# Mutational analysis of a minibinder against phosphoribosylglycinamide formyltransferase 1

The target is phosphoribosylglycinamide formyltransferase 1 from the Patescibacteria group.

Target sequence: MGSIFMARERLATLISGGGTTMAEIIKAVKSGEIPDMEIACVISSKDNAGGLEKAKNLGVPETDIVTIDPHQVQFSEKLLEELRKRGVTVVTQNGWMPKTPENVIKAFKDKIFNQHPGPVPEFGGEGMYGRRVHAAVLLYRRWTLSSDWRRNEHWTEVIAQRVDKDFDKGAVLKRVRVAVLPTDTVEDLQGRALPVEHRLQIELLKDVAKGTIKELGKRQEIITSPSEKLVWELSKKTAILLYPEG

Starting binder: MTLEEQIADAERQLEAAELALYAERIRLVDEAKAEGSKKANPEHRRRFDAVFNRARGLSHLLVYLRSQ

Co-folded model of the target and the binder:
């Protein structure tokens, strides 16, 4: 019979880049803000990810900082092995670029969480990462609501979501609106969204530790007409061209 | 010009700038397609950015005028 006082959650963070969200999560765990959780490992898809040094400087043992090349044949098996041998119970994807292997999704069903810096599903999915997301939102708002900037309904959102076997179809667990200003650059919007992304992941993990996760219901759809759909498609296409590396 | 007239004029200029920005994305998309490129041509990127920044400048002006 299981006990509600079983071992603390053991967190693995998956990264491919600067690891700023991972760093804030580690700080929140070590400070006690996230109770009943410990850092089991940091796994990077790149050996030059800036997050590797951050993890080391935050006191993650070097034996628990792992790089796995996503292009190697045994990627899926190695990833699962590293997670299981450390007793991982919760996984976060924090700037993780590879598609998470199916064997890992099955092993950690309902326990893999993602972050996204824009509205989903509209500004999520394949190709929508980094500055592309903010650029797409900015262009969409300028091209659909330019005459309406005076109404104060210009927003993007930051979300935390569950990873599902059907790629970006996971349930939304946290959602916070972020203002979009007619004076924003992509960098302005990204800078406004980033601390919200960090906070939202920490708040999600607090819910995980307490067992109080709730799935959010639908919100009002952003795209409601054929002309808006055309602009939306063009905004995403343009954003990818503007930011080929994100 | 009255404040109201200044606002209306800035709104017209902003609308024209947004249309110009929408049109300028055609150059980005068409050239990338023709070249098989996944990134914007630098010259077309600079033109796109210039029109984008003009729209932002008109947006700054409108914020100022509407606060009067």
């Amino acid at each position: 019979m299981g006990s509600i006082f079983m071992a603390r959650e053991r967190l693995a963070t998956l990264i491919s880049g600067g690891g700023t969200t991972m760093a804030e999560i580690i700080k929140a765990v070590k400070s006690g803000e996230i109770p009943d959780m410990e850092i089991a490992c940091v796994i990077s898809s790149k050996d030059n990810a800036g997050g590797l040094e951050k993890a080391k400087n935050l006191g993650v043992p070097e034996t628990d900082i792992v790089t796995i090349d996503p292009h190697q044949v045994q990627f899926s098996e190695k990833l699962l092995e590293e997670l299981r041998k450390r007793g991982v119970t919760v996984v976060t994807q924090n700037g993780w670029m590879p598609k998470t292997p199916e064997n890992v999704i099955k092993a950690f069903k309902d326990k893999i969480f993602n972050q996204h810096p824009g509205p989903v599903p509209e500004f999520g999915g394949e190709g929508m990462y980094g500055r592309r997301v903010h650029a797409a939102v900015l262009l969409y708002r300028r091209w659909t609501l330019s005459s309406d900037w005076r109404r104060n309904e210009h927003w993007t959102e930051v979300i935390a979501q569950r990873v599902d076997k059907d790629f970006d179809k996971g349930a939304v667990l946290k959602r916070v609106r972020v203002a979009v200003l007619p004076t924003d650059t992509v960098e302005d919007l990204q800078g406004r969204a980033l601390p919200v992304e960090h906070r939202l992941q920490i708040e999600l993990l607090k819910d995980v530790a307490k067992g109080t996760i709730k799935e959010l219901g639908k919100r009002q759809e952003i795209i409601t007409s054929p002309s808006e759909k055309l602009v939306w498609e063009l905004s995403k296409k343009t954003a990818i061209l503007l930011y080929p590396e994100g | 010009m009255t404040l109201e007239e200044q606002i209306a004029d800035a709104e017209r200029q902003l609308e024209a700038a947004e249309l110009a920005l929408y049109a300028e994305r055609i150059r980005l998309v068409d050239e990338a397609k023709a070249e098989g490129s996944k990134k914007a041509n630098p010259e077309h990127r600079r033109r796109f950015d210039a029109v984008f920044n003009r729209a932002r400048g008109l947006s700054h002006l409108l914020v100022y005028l509407r606060s009067q």

All structures, and all gains, losses or ties in binding, are computed rather than measured.

## 1. Tyr22Arg

As a variant of the starting design, the first parent, Tyr22Arg is predicted to be a far weaker binder. Tyr22, on the binder's first helix, rests against target Trp143 and Leu234, whereas the mutant cannot be placed reliably. Arginine here would lie one turn from binder Arg25, perhaps crowding positive charge beside a hydrophobic surface.

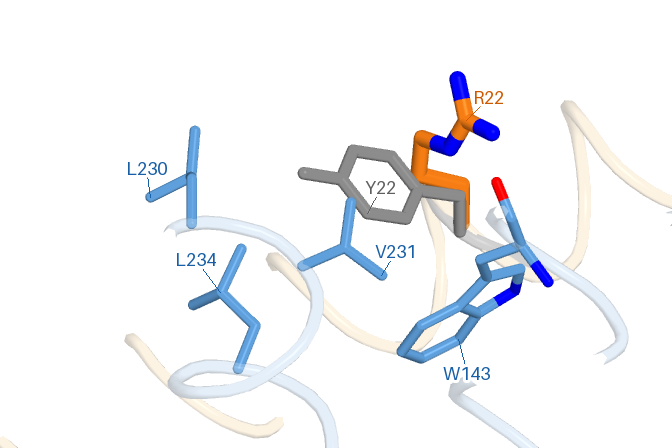
Tyr22Arg overlaid on the parent's pose, with the old side chain gray, the new one orange, and target Trp143, Val231 and Leu234 blue. Throughout, dashed lines are the polar contacts of just the one model drawn; the text follows the consensus of the predictions, so the two can differ.

## 2. Leu21His

Leu21His renders the binder far stickier toward the target in the prediction. Leu21, on the first helix, lies against target Trp143. Histidine keeps that contact and adds a hydrogen bond to the same residue, which may explain the gain in this background. This mutant becomes the parent.

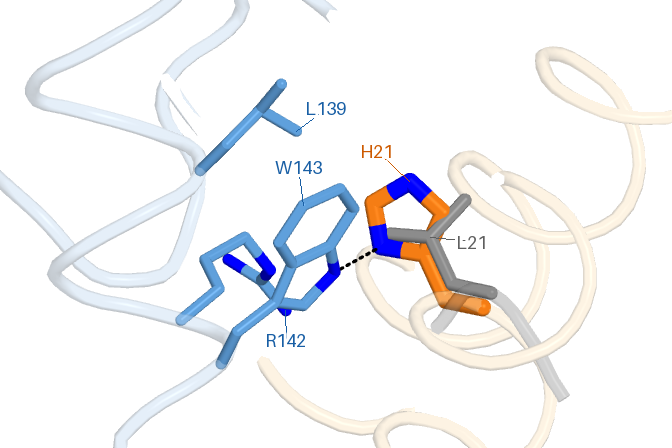
Leu21His beside target Leu139, Arg142 and Trp143.

## 3. Leu14Glu/Lys38Arg/Arg56Glu

Carrying Leu14Glu/Lys38Arg/Arg56Glu, the binder is expected to bind far less readily, and it has no dependable placement. The parent's Leu14 and Lys38 only graze the target, but Arg56, on the second helix, contacts target Thr185 and hydrogen-bonds to the backbone of Thr183. Glutamate cannot donate such a bond, a plausible cause that this combination does not isolate.

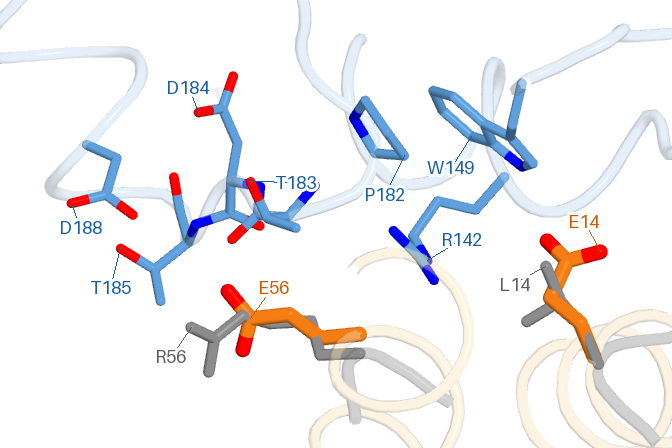
Arg56Glu and Leu14Glu overlaid on the parent's pose, near target Arg142, Trp149, Thr183 and Thr185.

## 4. Glu11Asp/Ala32Ile/Arg45Gln

Should Glu11Asp/Ala32Ile/Arg45Gln be adopted, the target is predicted to be held far more weakly. No convincing complex emerges. In the parent, Glu11 has no stable contact, Ala32 meets target Leu241, and Arg45 lies against target Leu242 and hydrogen-bonds to its backbone. Isoleucine may be too bulky, or glutamine too short.

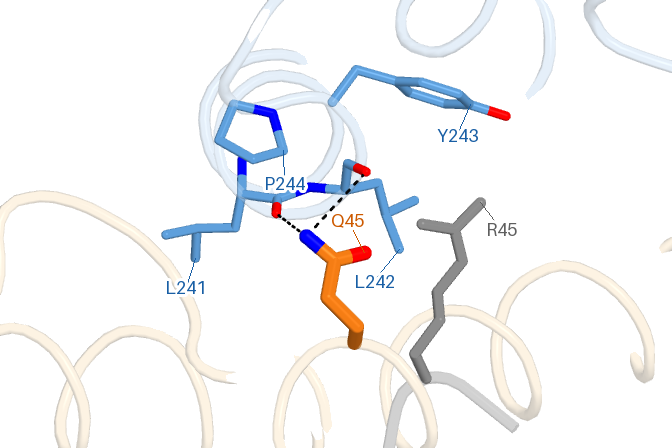
Arg45Gln beside target Leu241, Leu242, Tyr243 and Pro244.

## 5. His60Phe

Taken alone, His60Phe is predicted to bind far less tightly than the parent. His60, on the second helix, sits against Thr183 in a target loop, and the mutant's position is uncertain. Phenylalanine retains a ring but lacks histidine's polarity, which may suit this polar loop poorly.

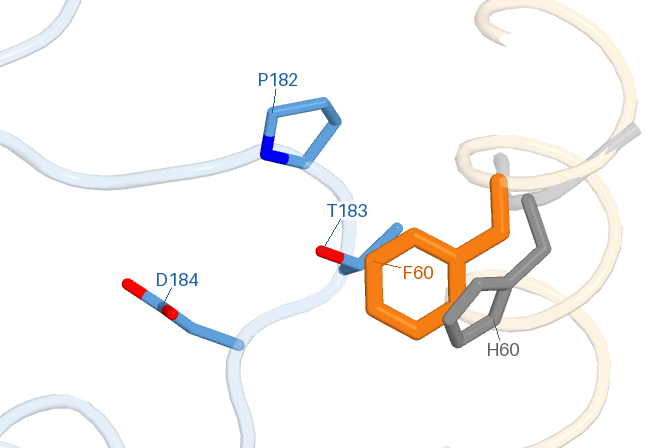
His60Phe overlaid on the parent's pose, near target Pro182, Thr183 and Asp184.

## 6. Lys33Tyr

The binder with Lys33Tyr falls far short of the parent in predicted binding and cannot be positioned with confidence. Lys33, on the first helix, has no lasting contact with the target, so the contacts do not explain the loss.

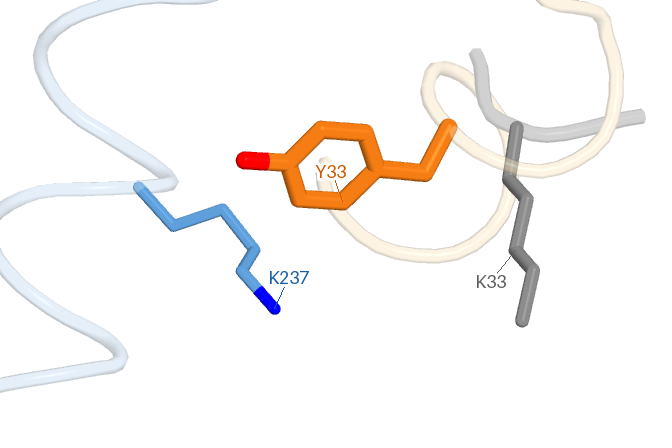
Lys33Tyr overlaid on the parent's pose, near target Lys237.

## 7. Leu14Gln/Lys38Arg/Phe52Arg

As a variant of the parent, Leu14Gln/Lys38Arg/Phe52Arg is computed to be a far weaker binder, without a reliable binding mode. Binder Leu14 and Lys38 are peripheral, while Phe52, on the second helix, presses against target Leu138 and Arg142. Arginine would replace that aromatic packing with a like charge facing Arg142, although the other mutations may contribute.

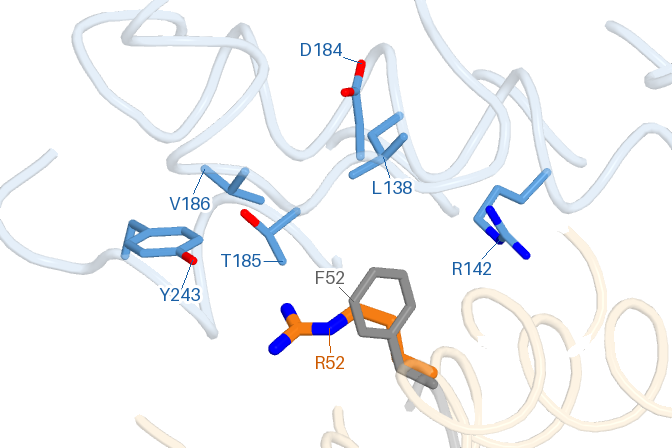
Phe52Arg overlaid on the parent's pose, near target Leu138, Arg142 and Thr185.

## 8. Glu18Asp/Arg25Ala/Ser37Ala

Glu18Asp/Arg25Ala/Ser37Ala makes the modelled binder stickier toward the target. Asp18 keeps the salt bridge to target Arg142, Ala25 still meets target Trp143 and Leu234, and loop residue 37 still only brushes target Leu241. Binder Val29 and Ala40 gain packing against target Thr238 and Leu241, respectively. Removing a long, charged side chain from a hydrophobic patch may let the first helix seat better. All three mutations pass into the new parent.

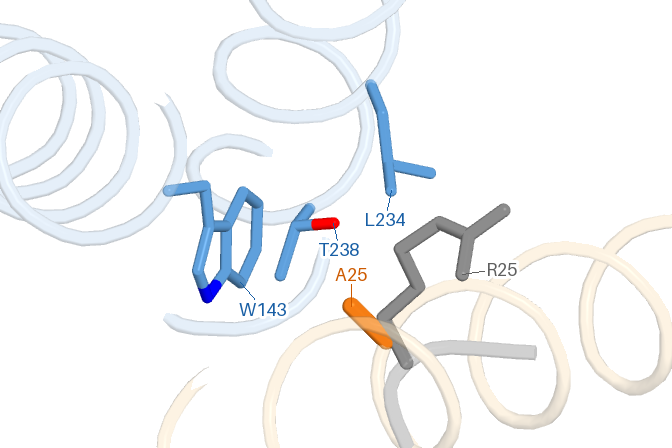
Arg25Ala beside target Trp143, Leu234 and Thr238.

## 9. Tyr22Trp/Ala25Leu/Val29Tyr

With Tyr22Trp/Ala25Leu/Val29Tyr, the binder is predicted to bind far less readily. Trp22 loses target Leu234, Leu25 shifts from target Trp143 and Leu234 to Leu139 and Thr238, and Tyr29 loses target Thr238 and Leu241. Each mutation adds bulk to the same helical face, which probably spoils a close fit.

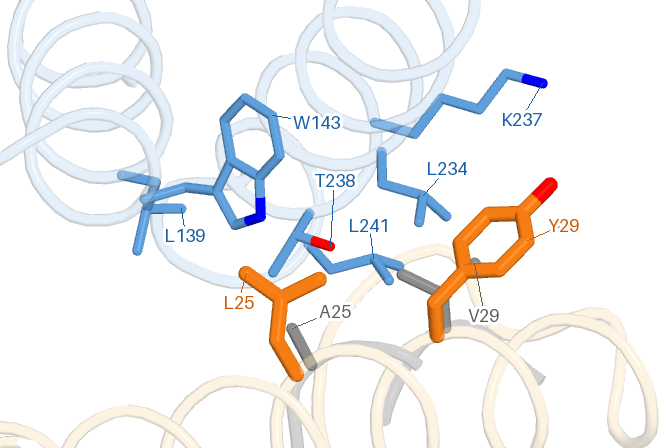
Val29Tyr and Ala25Leu among target Leu139, Trp143, Leu234, Thr238 and Leu241.

## 10. Gln13Arg/Ala32Val/Ala40Pro

Should Gln13Arg/Ala32Val/Ala40Pro be adopted, the target is expected to be held about equally tightly. Binder residue 13 has no stable contact either way, and Val32 and Pro40 preserve packing against target Leu241. Proline, lacking an amide hydrogen, loses Ala40's backbone hydrogen bond to Leu241, which appears dispensable here. The parent is retained.

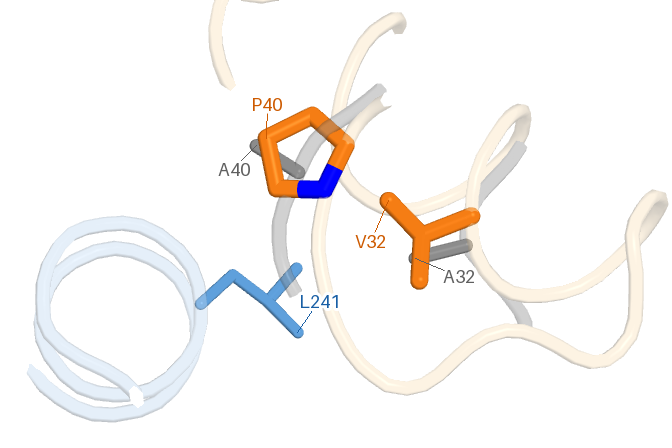
Ala40Pro and Ala32Val around target Leu241.

## 11. Leu14Ala

On its own, Leu14Ala may well bind as tightly as the parent, according to the prediction. Leu14 skims target Arg142 and Trp149, whereas Ala14 contacts target Arg150 and makes a backbone hydrogen bond to it. Lost packing at binder Ala40 and Phe52 may offset this. The mutation is not kept.

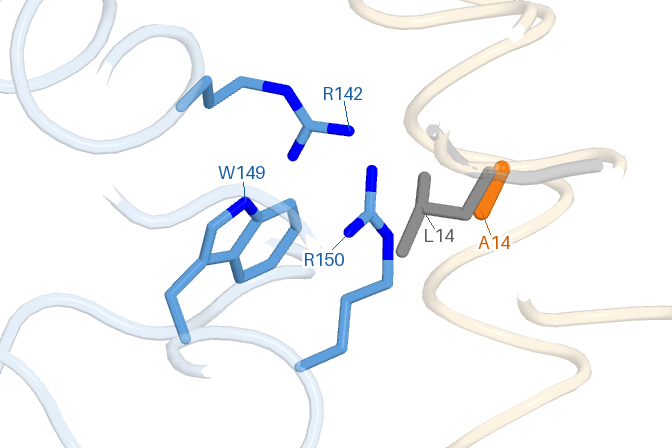
Leu14Ala beside target Arg142, Trp149 and Arg150.

## 12. Tyr22Arg/Lys38Glu/Lys39Glu

The binder with Tyr22Arg/Lys38Glu/Lys39Glu roughly matches the parent in predicted binding and does not replace it. Arg22 keeps target Trp143 but loses Val231 and Leu234. Despite their reversed charges, binder loop residues 38 and 39 keep their contacts around target Pro244. The contrast with mutant 1 may reflect the removal of binder Arg25, although the new glutamates could also compensate.

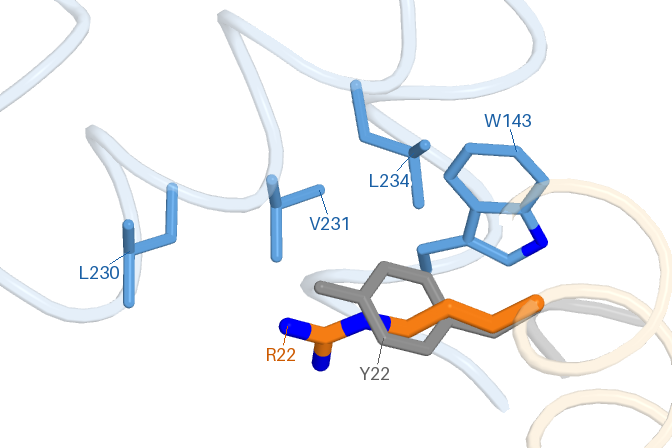
Tyr22Arg beside target Trp143, Leu230, Val231 and Leu234.

## 13. Glu11Asp/Ala25Leu/Val29Pro

Relative to the parent, Glu11Asp/Ala25Leu/Val29Pro is predicted to be a far weaker binder. Asp11 gains a salt bridge to target Arg150, but binder Leu25 and His21 lose target Trp143, and Pro29 retains only target Lys237. Proline may distort the helix. Leu25 also accompanies the loss in mutant 9, which suggests limited room there without proving it.

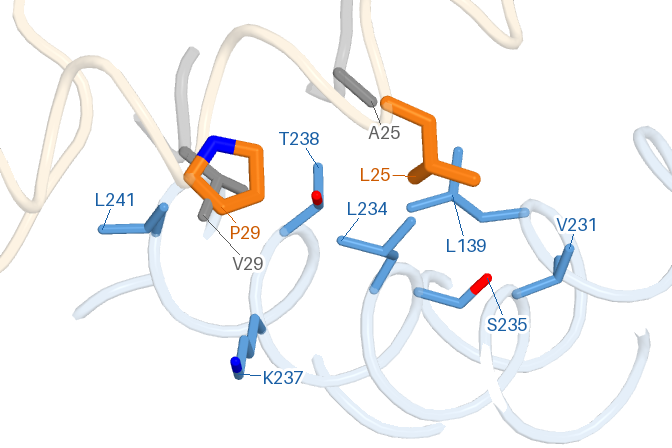
Ala25Leu and Val29Pro among target Leu139, Leu234, Lys237, Thr238 and Leu241.

## 14. Tyr22Met

Tyr22Met leaves the modelled binder about as sticky as before, and the parent stands. Methionine keeps target Trp143 while giving up Val231 and Leu234, so the broader reach of tyrosine's ring seems unnecessary in this background.

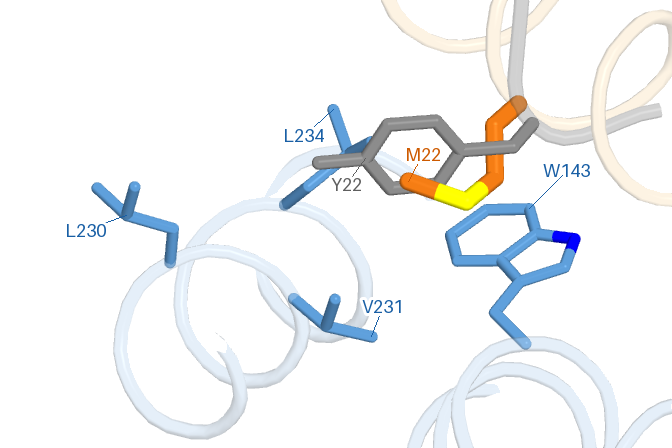
Tyr22Met beside target Trp143, Leu230, Val231 and Leu234.

## 15. Glu11Ala

Bearing Glu11Ala, the binder is expected to bind much as before. Glu11 has no persistent partner in the parent, and alanine only brushes target Ser147, so the charge probably contributes little. The parent is unchanged.

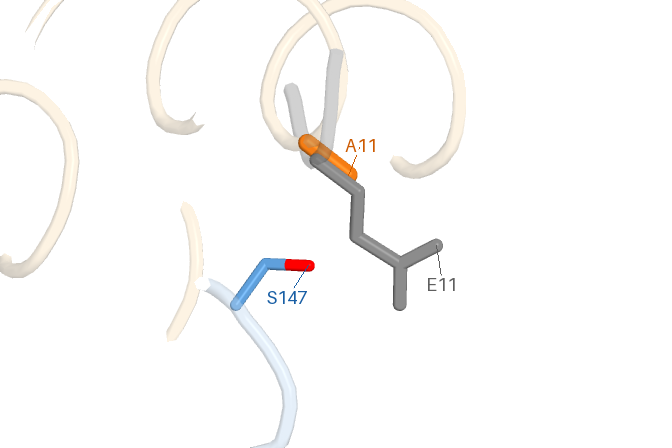
Glu11Ala near target Ser147.

## 16. Asp18Glu/His21Leu/Ala37Ser

Were Asp18Glu/His21Leu/Ala37Ser adopted, the predicted hold on the target would be about equally tight. Glu18 keeps the salt bridge to target Arg142, Leu21 meets target Trp143 without a hydrogen bond, and Ser37 remains marginal.

These reversions leave Arg25Ala as the only difference from the starting design. That mutation alone therefore reaches about the parent's level, and the hydrogen bond from binder His21 appears to add little once Ala25 is present. The parent is kept.

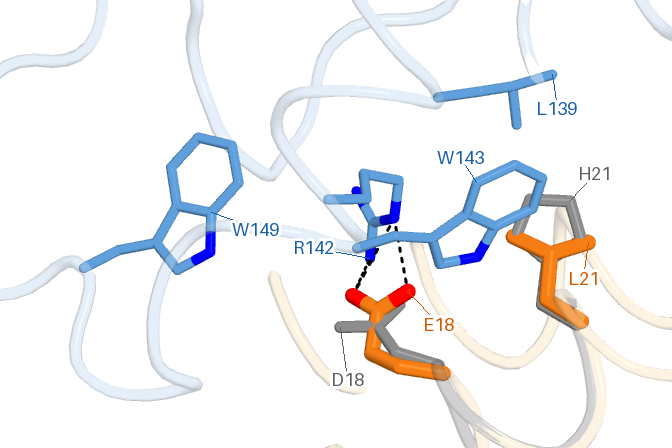
Asp18Glu and His21Leu beside target Leu139, Arg142, Trp143 and Trp149.

## 17. Glu11Asp/Asp18Lys/Tyr22Leu

Taken as a whole, Glu11Asp/Asp18Lys/Tyr22Leu is computed to bind about as tightly as the parent. Lys18 gives up the salt bridge to target Arg142, instead contacting target Trp143 and hydrogen-bonding to the backbone of Leu145. Leu22 keeps only target Trp143, and Asp11 gains a hydrogen bond to target Ser147. The new contacts may balance the losses, which include the bonds from binder Ala55 and Ser59 to target Arg142. These mutations are not carried forward.

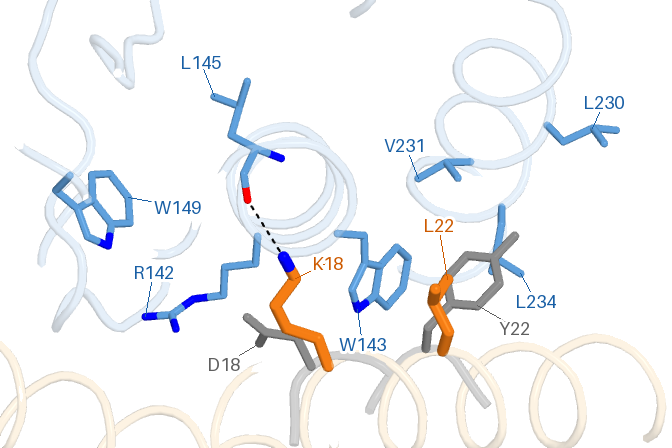
Asp18Lys and Tyr22Leu beside target Arg142, Trp143, Leu145 and Leu234.

## The final design and the target's preferences

The best design is mutant 8, which carries Glu18Asp/Leu21His/Arg25Ala/Ser37Ala and is predicted to bind far better than the starting design, with a confidently modelled interface.

Final binder: MTLEEQIADAERQLEAADLAHYAEAIRLVDEAKAEGAKKANPEHRRRFDAVFNRARGLSHLLVYLRSQ

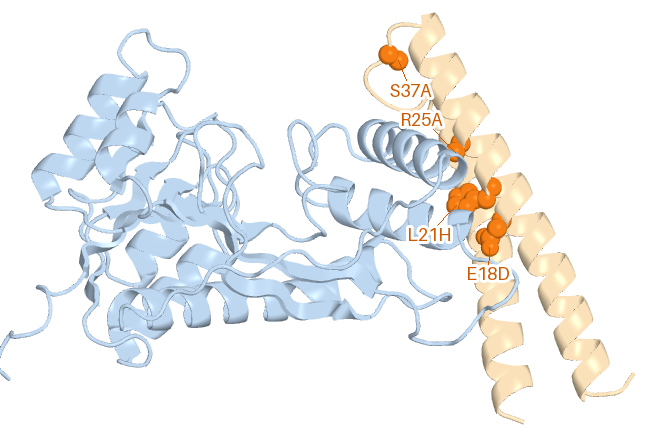
The final complex, with the target pale blue, the binder pale orange, and side chains that differ from the start as orange spheres.

The predictions favor compact, nonpolar side chains where the binder's first helix crosses target Trp143, Leu234, Thr238 and Leu241. Ala25 has the clearest support, alongside valine at 29 and alanine or valine at 32. With Ala25 present, binder position 21 accepts histidine or leucine, and position 22 accepts tyrosine or methionine, as well as leucine or arginine in the combinations tried. All of these touch target Trp143. An acid at binder position 18 pairs with target Arg142, although that bridge appears replaceable.

On the second helix, the favored designs keep aromatic Phe48 and Phe52 against the target's helices, Arg45, Arg56 and Ser59 as hydrogen-bond donors to its backbone, and polar His60 beside target Thr183. Of these, only His60 is tested alone, and Phe48 and Ser59 are never varied.

The predictions disfavor His60Phe, Lys33Tyr, and Arg22 alongside Arg25. On the less direct evidence of combined mutations, they also argue against added bulk at binder positions 25 and 29, proline at 29, and replacing Arg45 with glutamine, Phe52 with arginine or Arg56 with glutamate.